Designing a minibinder against RuvX

This site poses a problem of mixed chemistry: a binder must cover exposed hydrophobic side chains while also satisfying the charged residues and loop backbone beside them. The target is the Holliday junction resolvase RuvX from Cyanophyceae, and the binder is a 90-residue helical protein. Nothing here is measured in a laboratory; every structure and outcome comes from computational prediction.

Target sequence: MTVVVKSKLASSSEAPDSDPVIVVGFDPGRDKCGLAVMDTDRKLYYHQVILADAVSTTLEEVNQAYDISVLVMGNQTTAQHWQAQVAAVLPSQVPIRQVDERFSTLEARDRYWQMYPPKGLMRWVPQSLRTIPRPLDDIAAIILIERYLTIRNP

Starting binder sequence: NLIHDLKYMIPILTLQVMQRIPRLARRRQRHRQRWQQQQQQGQPTQQQQQQHEDEEAEDEEEELLIRRNIAGLHELTALYRALERAARAQ

Predicted starting complex, target first:
């Protein structure tokens, strides 16, 4: 039986008007990096913590899956090194923009609990004292995209 | 039991927060000494100045987190004492 999958039919029936404007966020680190994909309406498509060794391969996959309009990254001391490495993978017409990343770790900690509300005993513990059981580099990348979008469209 | 859990959680969290204070102080001292040494060797490079600004921002962020943690400990302790008082009155 060759019944067409419902998701394929729904995809082909969507209006082919404007494609979303894709913004990639990149939070570099020594061992682990954060990667996020959003559009200018702040819809989140993808976020993942990746090994620093996997940045080039992962960005290549993202570039094949999305028509990237801009990549956003932080402006810390290592930014020049990472910007060169990222530029080598992306098409030359994709601009790379740096944004202020100060306090992005603190903001990512707060955002984690908005995305994953606490349960049980943790509901009674003030947010600043709650333990986060994973790296937050991907959420930091989301914060960088949002900062970029806020600057462009105040 | 919430009251029991809080009774034993609060000292543990307090110790964890209090340990961060001297660690931050030592980290700030190392950053300050490196910056002073770089200034004594002539004018700092753009890269050295950017590193200094990044380190100051990181230290400021950690200090803010510690202050929020301390405020959180006060809130949690007040909750525990209120629950304990209510349980004794019942």
């Amino acid at each position: 039986m060759t019944v067409v999958v419902k998701s394929k039919l729904a995809s082909s029936s969507e209006a082919p008007d404007s494609d979303p404007v894709i913004v990639v966020g990149f939070d570099p680190g020594r061992d682990k990096c954060g990667l996020a994909v959003m559009d200018t309406d702040r819809k989140l498509y993808y976020h993942q913590v990746i090994l620093a060794d996997a940045v080039s391969t992962t960005l290549e996959e993202v570039n094949q899956a999305y028509d990237i309009s801009v990549l956003v990254m932080g402006n810390q001391t290592t930014a020049q090194h990472w910007q060169a490495q990222v530029a080598a993978v992306l098409p030359s017409q994709v601009p790379i923009r740096q944004v202020d990343e100060r306090f992005s770790t603190l903001e990512a900690r707060d955002r984690y609990w908005q995305m994953y509300p606490p349960k049980g005993l943790m509901r009674w513990v003030p947010q600043s004292l709650r333990t986060i059981p994973r790296p937050l580099d991907d959420i930091a990348a989301i914060i960088l995209i949002e900062r970029y979008l806020t600057i462009r469209n105040p | 039991n919430l009251i029991h859990d809080l009774k034993y959680m609060i000292p543990i969290l307090t110790l964890q927060v209090m340990q961060r204070i001297p660690r931050l102080a030592r980290r700030r001292q190392r950053h300050r000494q490196r910056w002073q040494q770089q200034q004594q060797q002539g004018q700092p490079t753009q890269q050295q100045q950017q590193q200094h600004e990044d380190e100051e921002a990181e230290d400021e962020e950690e200090e803010l987190l510690i202050r929020r943690n301390i405020a959180g400990l006060h809130e949690l302790t007040a909750l525990y004492r209120a629950l304990e008082r209510a349980a004794r009155a019942q």

Each variant is made from the best design so far, called the parent, and compared with it. Mutations are always in the binder.

Binder L79, in helix 2, packs against target W124. Is binding lost with L79F?

Prediction: No, it is preserved. Phenylalanine rests on the same tryptophan, apparently doing no more than leucine. The parent stays.

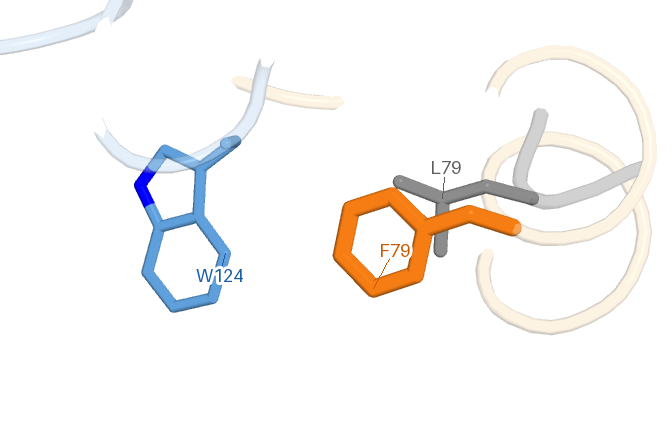
L79F beside target W124, with the old side chain gray, the new one orange and target residues blue. Each close-up shows one of several predicted models, with close polar atoms joined by dashes; the text follows the consensus of the predictions, so the two can differ.

In helix 2, L64 lies against target L106, and E75 grazes target P126. Is binding lower or higher after L64K+E75D?

Prediction: Much lower, so both are dropped. K64 only brushes target F103 and L106, and D75 has no lasting contact. Replacing a hydrophobic contact with a charge is the likelier cause, though the mutations are not separated.

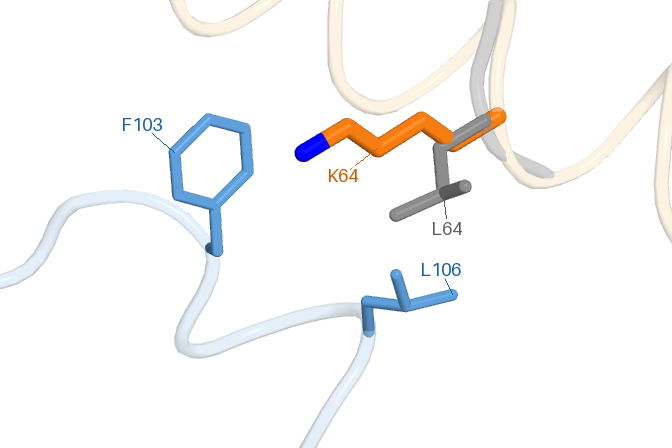
L64K with target F103 and L106.

E75 and L79 sit by target P126 and W124, respectively. Relative to the parent, is E75R+L79I a tighter or a looser binder?

Prediction: Neither; affinity is about the same, and the parent stays. R75 packs on P126 and I79 on W124. Binder L13 and L83 gain contacts with target L129 and W124, while binder D54 loses its packing on target Q76.

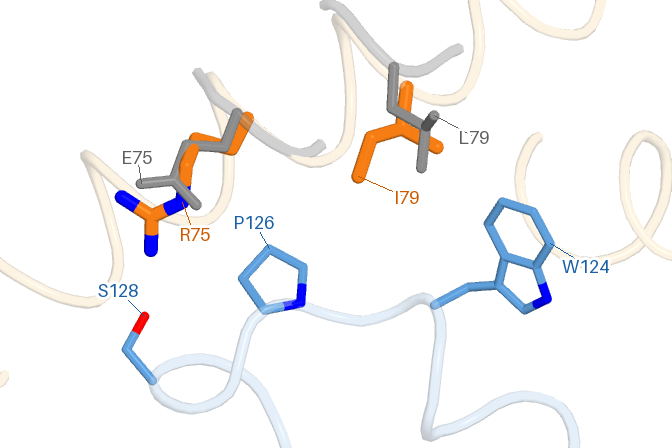
E75R+L79I with target W124, P126 and S128.

R68, in helix 2, packs on target L106, forms a salt bridge with D110 and has a backbone hydrogen bond with S128. What happens to affinity when R68K is introduced?

Prediction: It holds steady. Lysine keeps only the hydrogen bond, suggesting that the salt bridge and packing are dispensable here. The parent retains arginine.

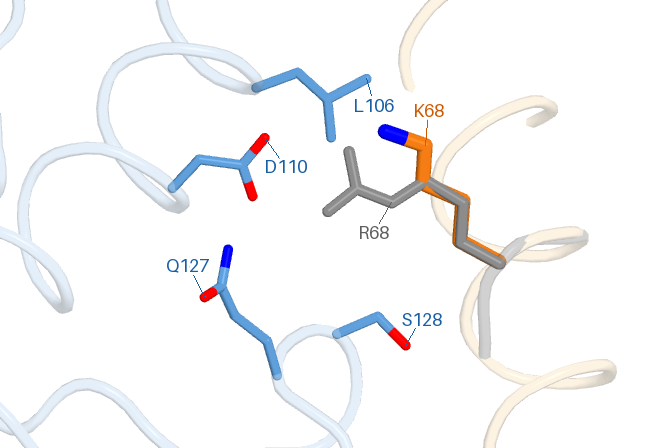
R68K with target L106, D110, Q127 and S128.

E61, in helix 2, lies against target F103, T105 and L106 and hydrogen-bonds to the backbone of the last two. L76, further along, covers target P126. Is binding worse or better with E61G+L76E?

Prediction: Far worse, and the pair is discarded. The model cannot place the binder reliably. Glycine removes a hydrogen-bonding side chain, and glutamate brings charge to a hydrophobic surface; either could be responsible.

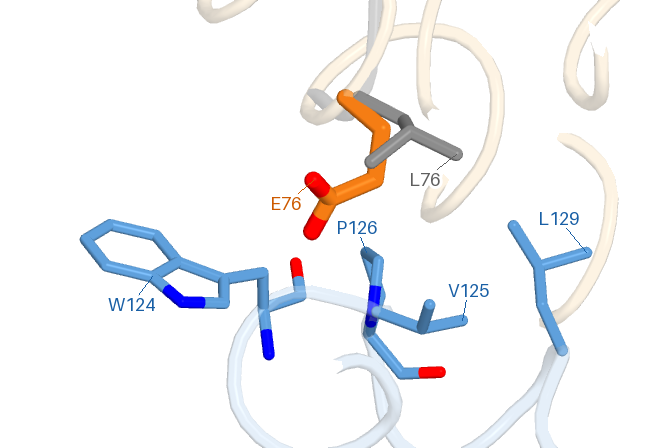
L76E overlaid on the parent's pose, with target W124, V125, P126 and L129.

N69, in helix 2, rests against target L129. True or false: N69T would cost the binder some of its binding.

Prediction: True, and the loss is large, so the parent stays. Threonine scarcely reaches target S128 and L129. Binder L2 and L79 also lose target W124, and M9 loses L121. A short, beta-branched side chain may seat this end of the binder poorly.

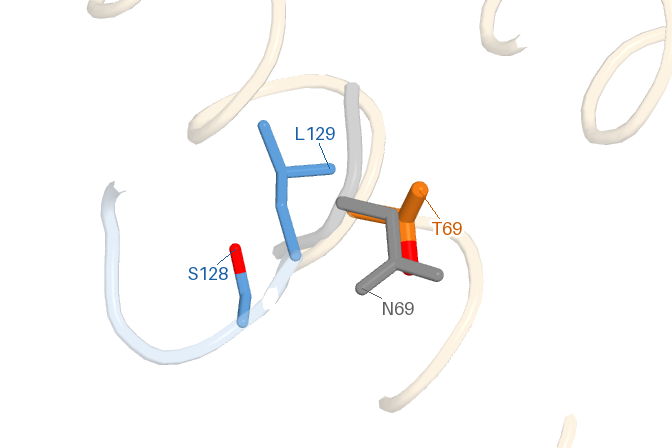
N69T with target S128 and L129.

M9, in helix 1, packs against target L121 and V125. Is binding lost with M9I?

Prediction: No, it is gained, and this variant becomes the parent. Isoleucine only grazes L121, and binder D54 loses its packing on target Q76, so the contacts do not explain the improvement.

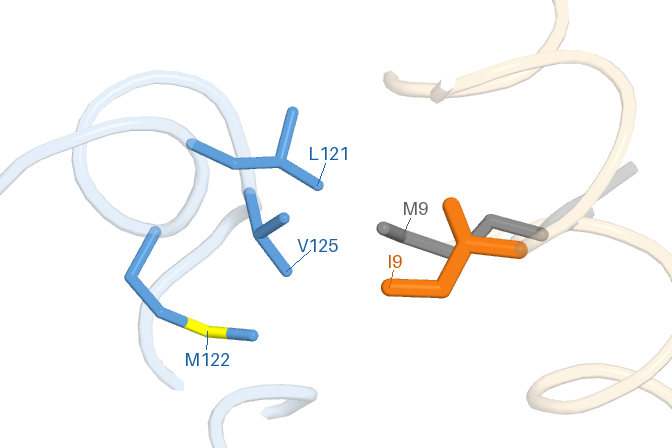
M9I with target L121, M122 and V125.

G72, in helix 2, lightly touches target P126, S128 and L129, and E75 skims P126. Is binding lower or higher after G72T+E75V?

Prediction: Much lower, with no dependable model of the complex. Both new residues are beta-branched, which could crowd the target or strain the helix. Neither is kept.

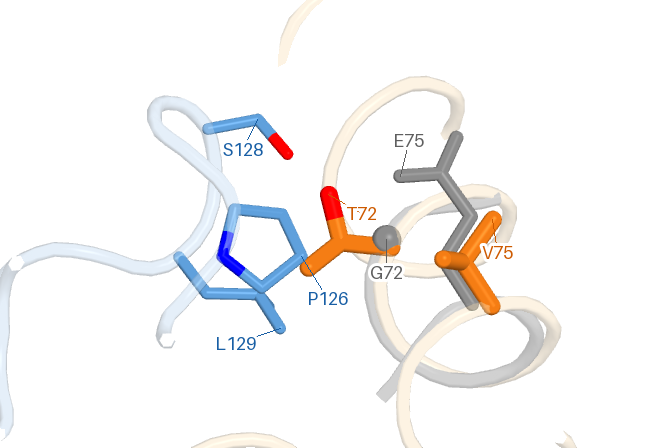
G72T+E75V overlaid on the parent's pose, with target P126, S128 and L129.

L6, in helix 1, makes slight contact with target L121. Is the L6Y variant a tighter or a looser binder than the parent?

Prediction: Much looser, so L6 stays. Tyrosine brushes target W124 instead, and binder L65 loses its packing on target R109. The bulky ring may shift how the helices sit.

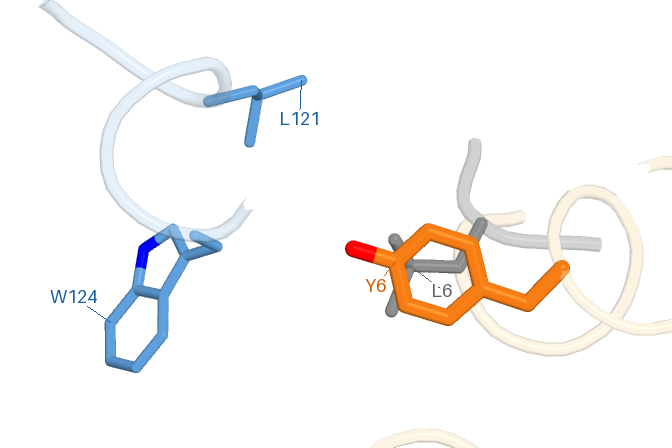
L6Y with target L121 and W124.

G72 faces target P126, S128 and L129 without a side chain. What happens to affinity when G72T is introduced alone?

Prediction: It falls sharply, and the binder again has no reliable placement. G72T is therefore enough to account for the earlier loss without E75V. Glycine probably lets the helix approach the target closely, and it is retained.

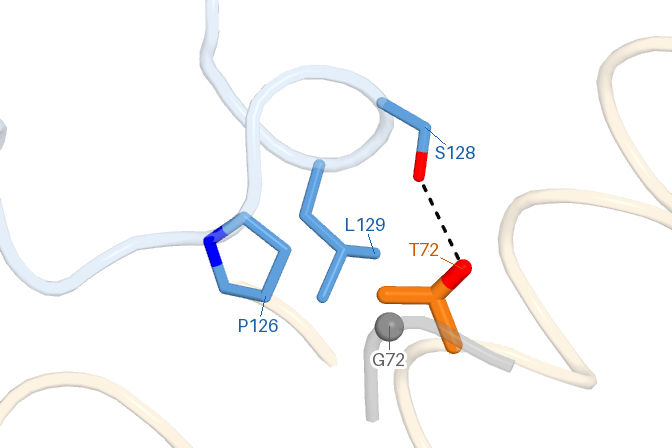
G72T with target P126, S128 and L129.

In helix 2, E58 has no stable target contact, while L65 packs against target L106 and R109. Is binding worse or better with E58R+L65F?

Prediction: Better, and both pass into the new parent. F65 covers the same two residues, R58 grazes target Q76, and binder D54 regains its packing on Q76. An aromatic face may suit the leucine and arginine, but the charge reversal at 58 could also contribute.

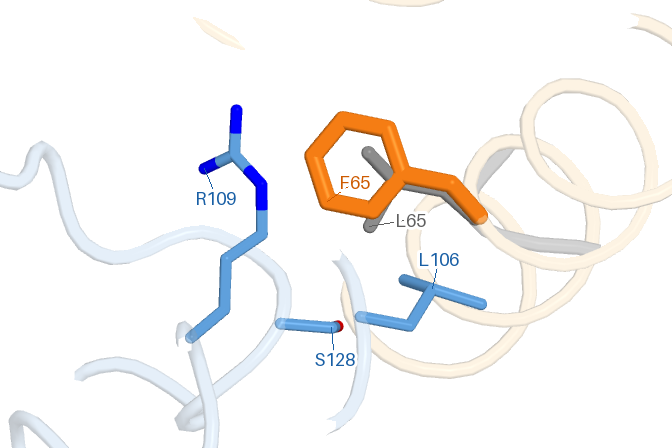
L65F with target L106, R109 and S128.

L2, in helix 1, lies on target W124, and E60, in helix 2, brushes target F103. True or false: L2Y+E60R would cost the binder some of its binding.

Prediction: True, binding weakens, and the parent stays. Y2 spreads over target G120, L121 and W124, and binder L83 also reaches W124. However, R60 sits close to target R102. Repulsion may outweigh the added packing, although neither mutation is tested alone.

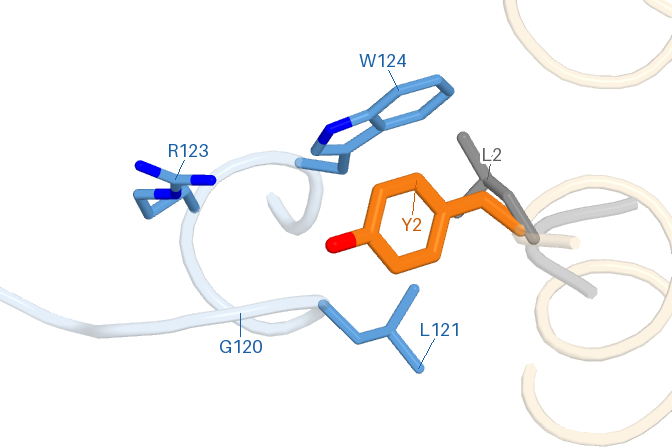
L2Y with target G120, L121, R123 and W124.

L13, in helix 1, now packs on target L129, and E61 still contacts target F103 and hydrogen-bonds to the T105 and L106 backbone. Is binding lost with L13A+E61H?

Prediction: Yes, it declines steeply, and no trustworthy pose emerges. Alanine offers less hydrophobic surface, and histidine is a poor substitute for a carboxylate accepting backbone hydrogen bonds. Either may matter, and both are dropped.

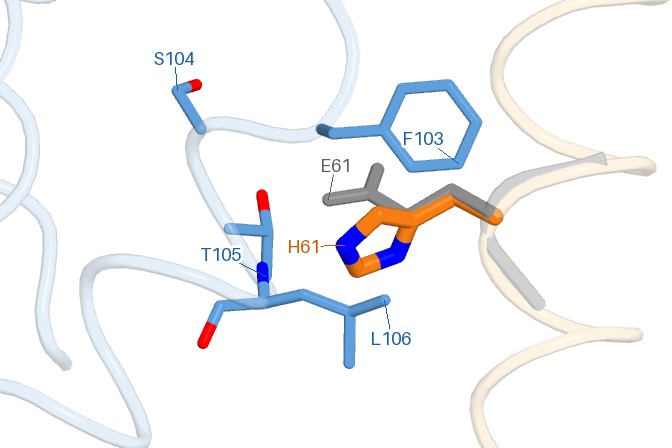
E61H overlaid on the parent's pose, with target F103, S104, T105 and L106.

R58 makes only glancing contact with target Q76. Is binding lower or higher after R58N?

Prediction: Neither; it is essentially the same, so R58 stays. Asparagine hydrogen-bonds to Q76. A positive charge thus seems unnecessary here, and the earlier gain may owe more to F65 or to removing glutamate.

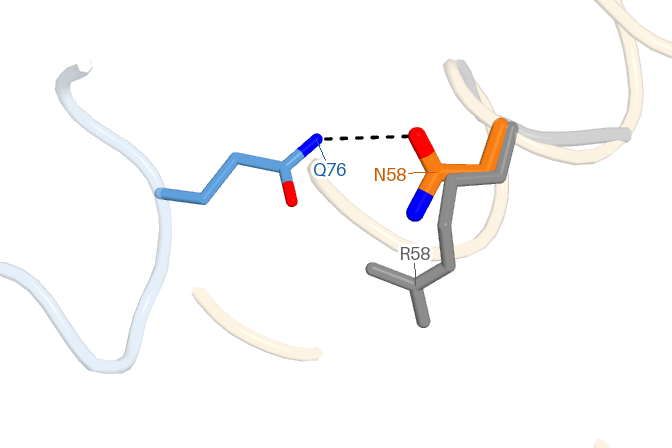
R58N with target Q76.

D5, in helix 1, rests on target L121, and Q51, in helix 2, skims target T77. Is D5E+Q51L a tighter or a looser binder than the parent?

Prediction: Neither; affinity roughly matches, and the parent stays. E5 keeps the L121 contact, and L51 has a backbone hydrogen bond with T77. These peripheral positions appear tolerant.

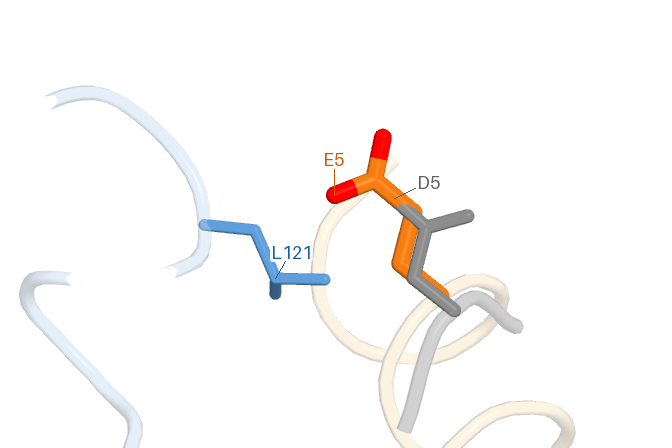
D5E with target L121.

R32, in helix 1, has no regular contact with the target, and N69 lies against target L129. What happens to affinity when R32Q+N69Q is introduced?

Prediction: It rises, and both mutations are carried forward. Q69 packs on target S128 and L129 and hydrogen-bonds to the S128 backbone, while binder F65 also gains S128. Q32 stays clear of the target, so Q69 is the likelier, though unproven, contributor. Its longer amide may reach what asparagine and threonine cannot.

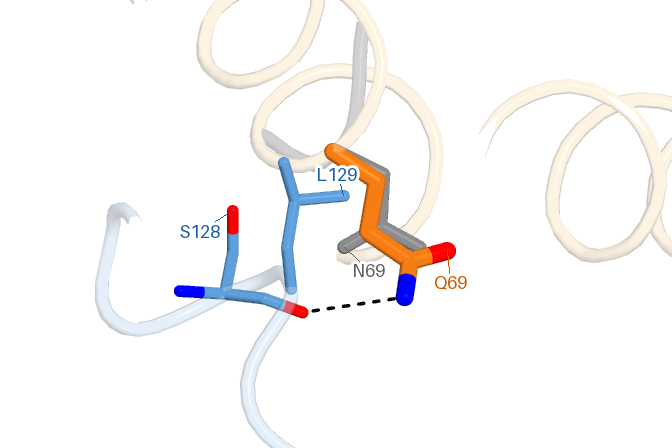
N69Q with target S128 and L129.

Q51 grazes target T77, and R58 now hydrogen-bonds to target Q76. Is binding worse or better with Q51R+R58K?

Prediction: Neither; it is about unchanged, and the parent stays. R51 still only skims T77, and K58 bonds to target T105 instead, apparently an even exchange.

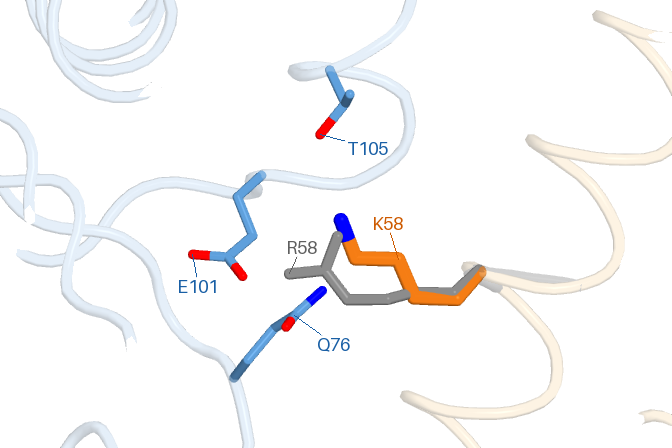
R58K with target Q76, E101 and T105.

The best design overall carries M9I+R32Q+E58R+L65F+N69Q. It is predicted to bind far better than the starting design, with a confidently modelled interface.

Final binder sequence: NLIHDLKYIIPILTLQVMQRIPRLARRRQRHQQRWQQQQQQGQPTQQQQQQHEDEEARDEEEELFIRRQIAGLHELTALYRALERAARAQ

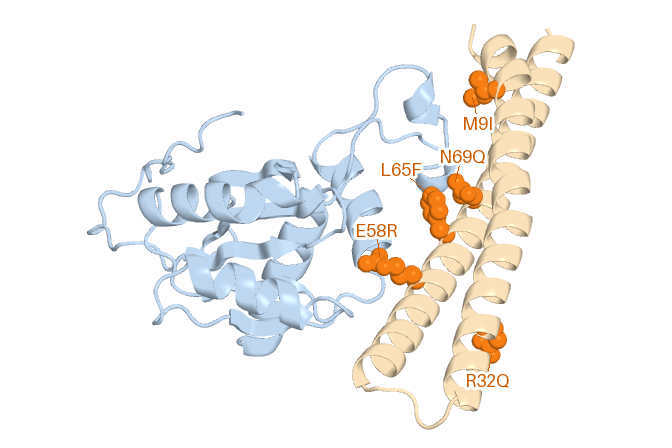
The final complex, with the target pale blue, the binder pale orange and side chains that differ from the start as orange spheres.

For this target, the predictions favor a binder whose helix 2 carries most of the interface. They favor glycine at 72, close against the target, and a long amide at 69 for the S128 backbone. Around target L106, they favor a carboxylate at binder position 61 and hydrophobic L64 and F65, although these were changed only in pairs. Binder I9, L13, L76 and L79 supply hydrophobic cover for target L121, L129, P126 and W124, with phenylalanine or isoleucine also accepted at 79. Positions 5, 51, 58 and 68 tolerate the alternatives tried.

The clearest things to avoid are threonine at 69 or 72 and tyrosine at 6. On less direct evidence, the predictions also disfavor charge at 64 or 76, losing the glutamate at 61, shrinking L13, and a positive charge at 60, where glutamate forms a salt bridge with target R102 in the final model.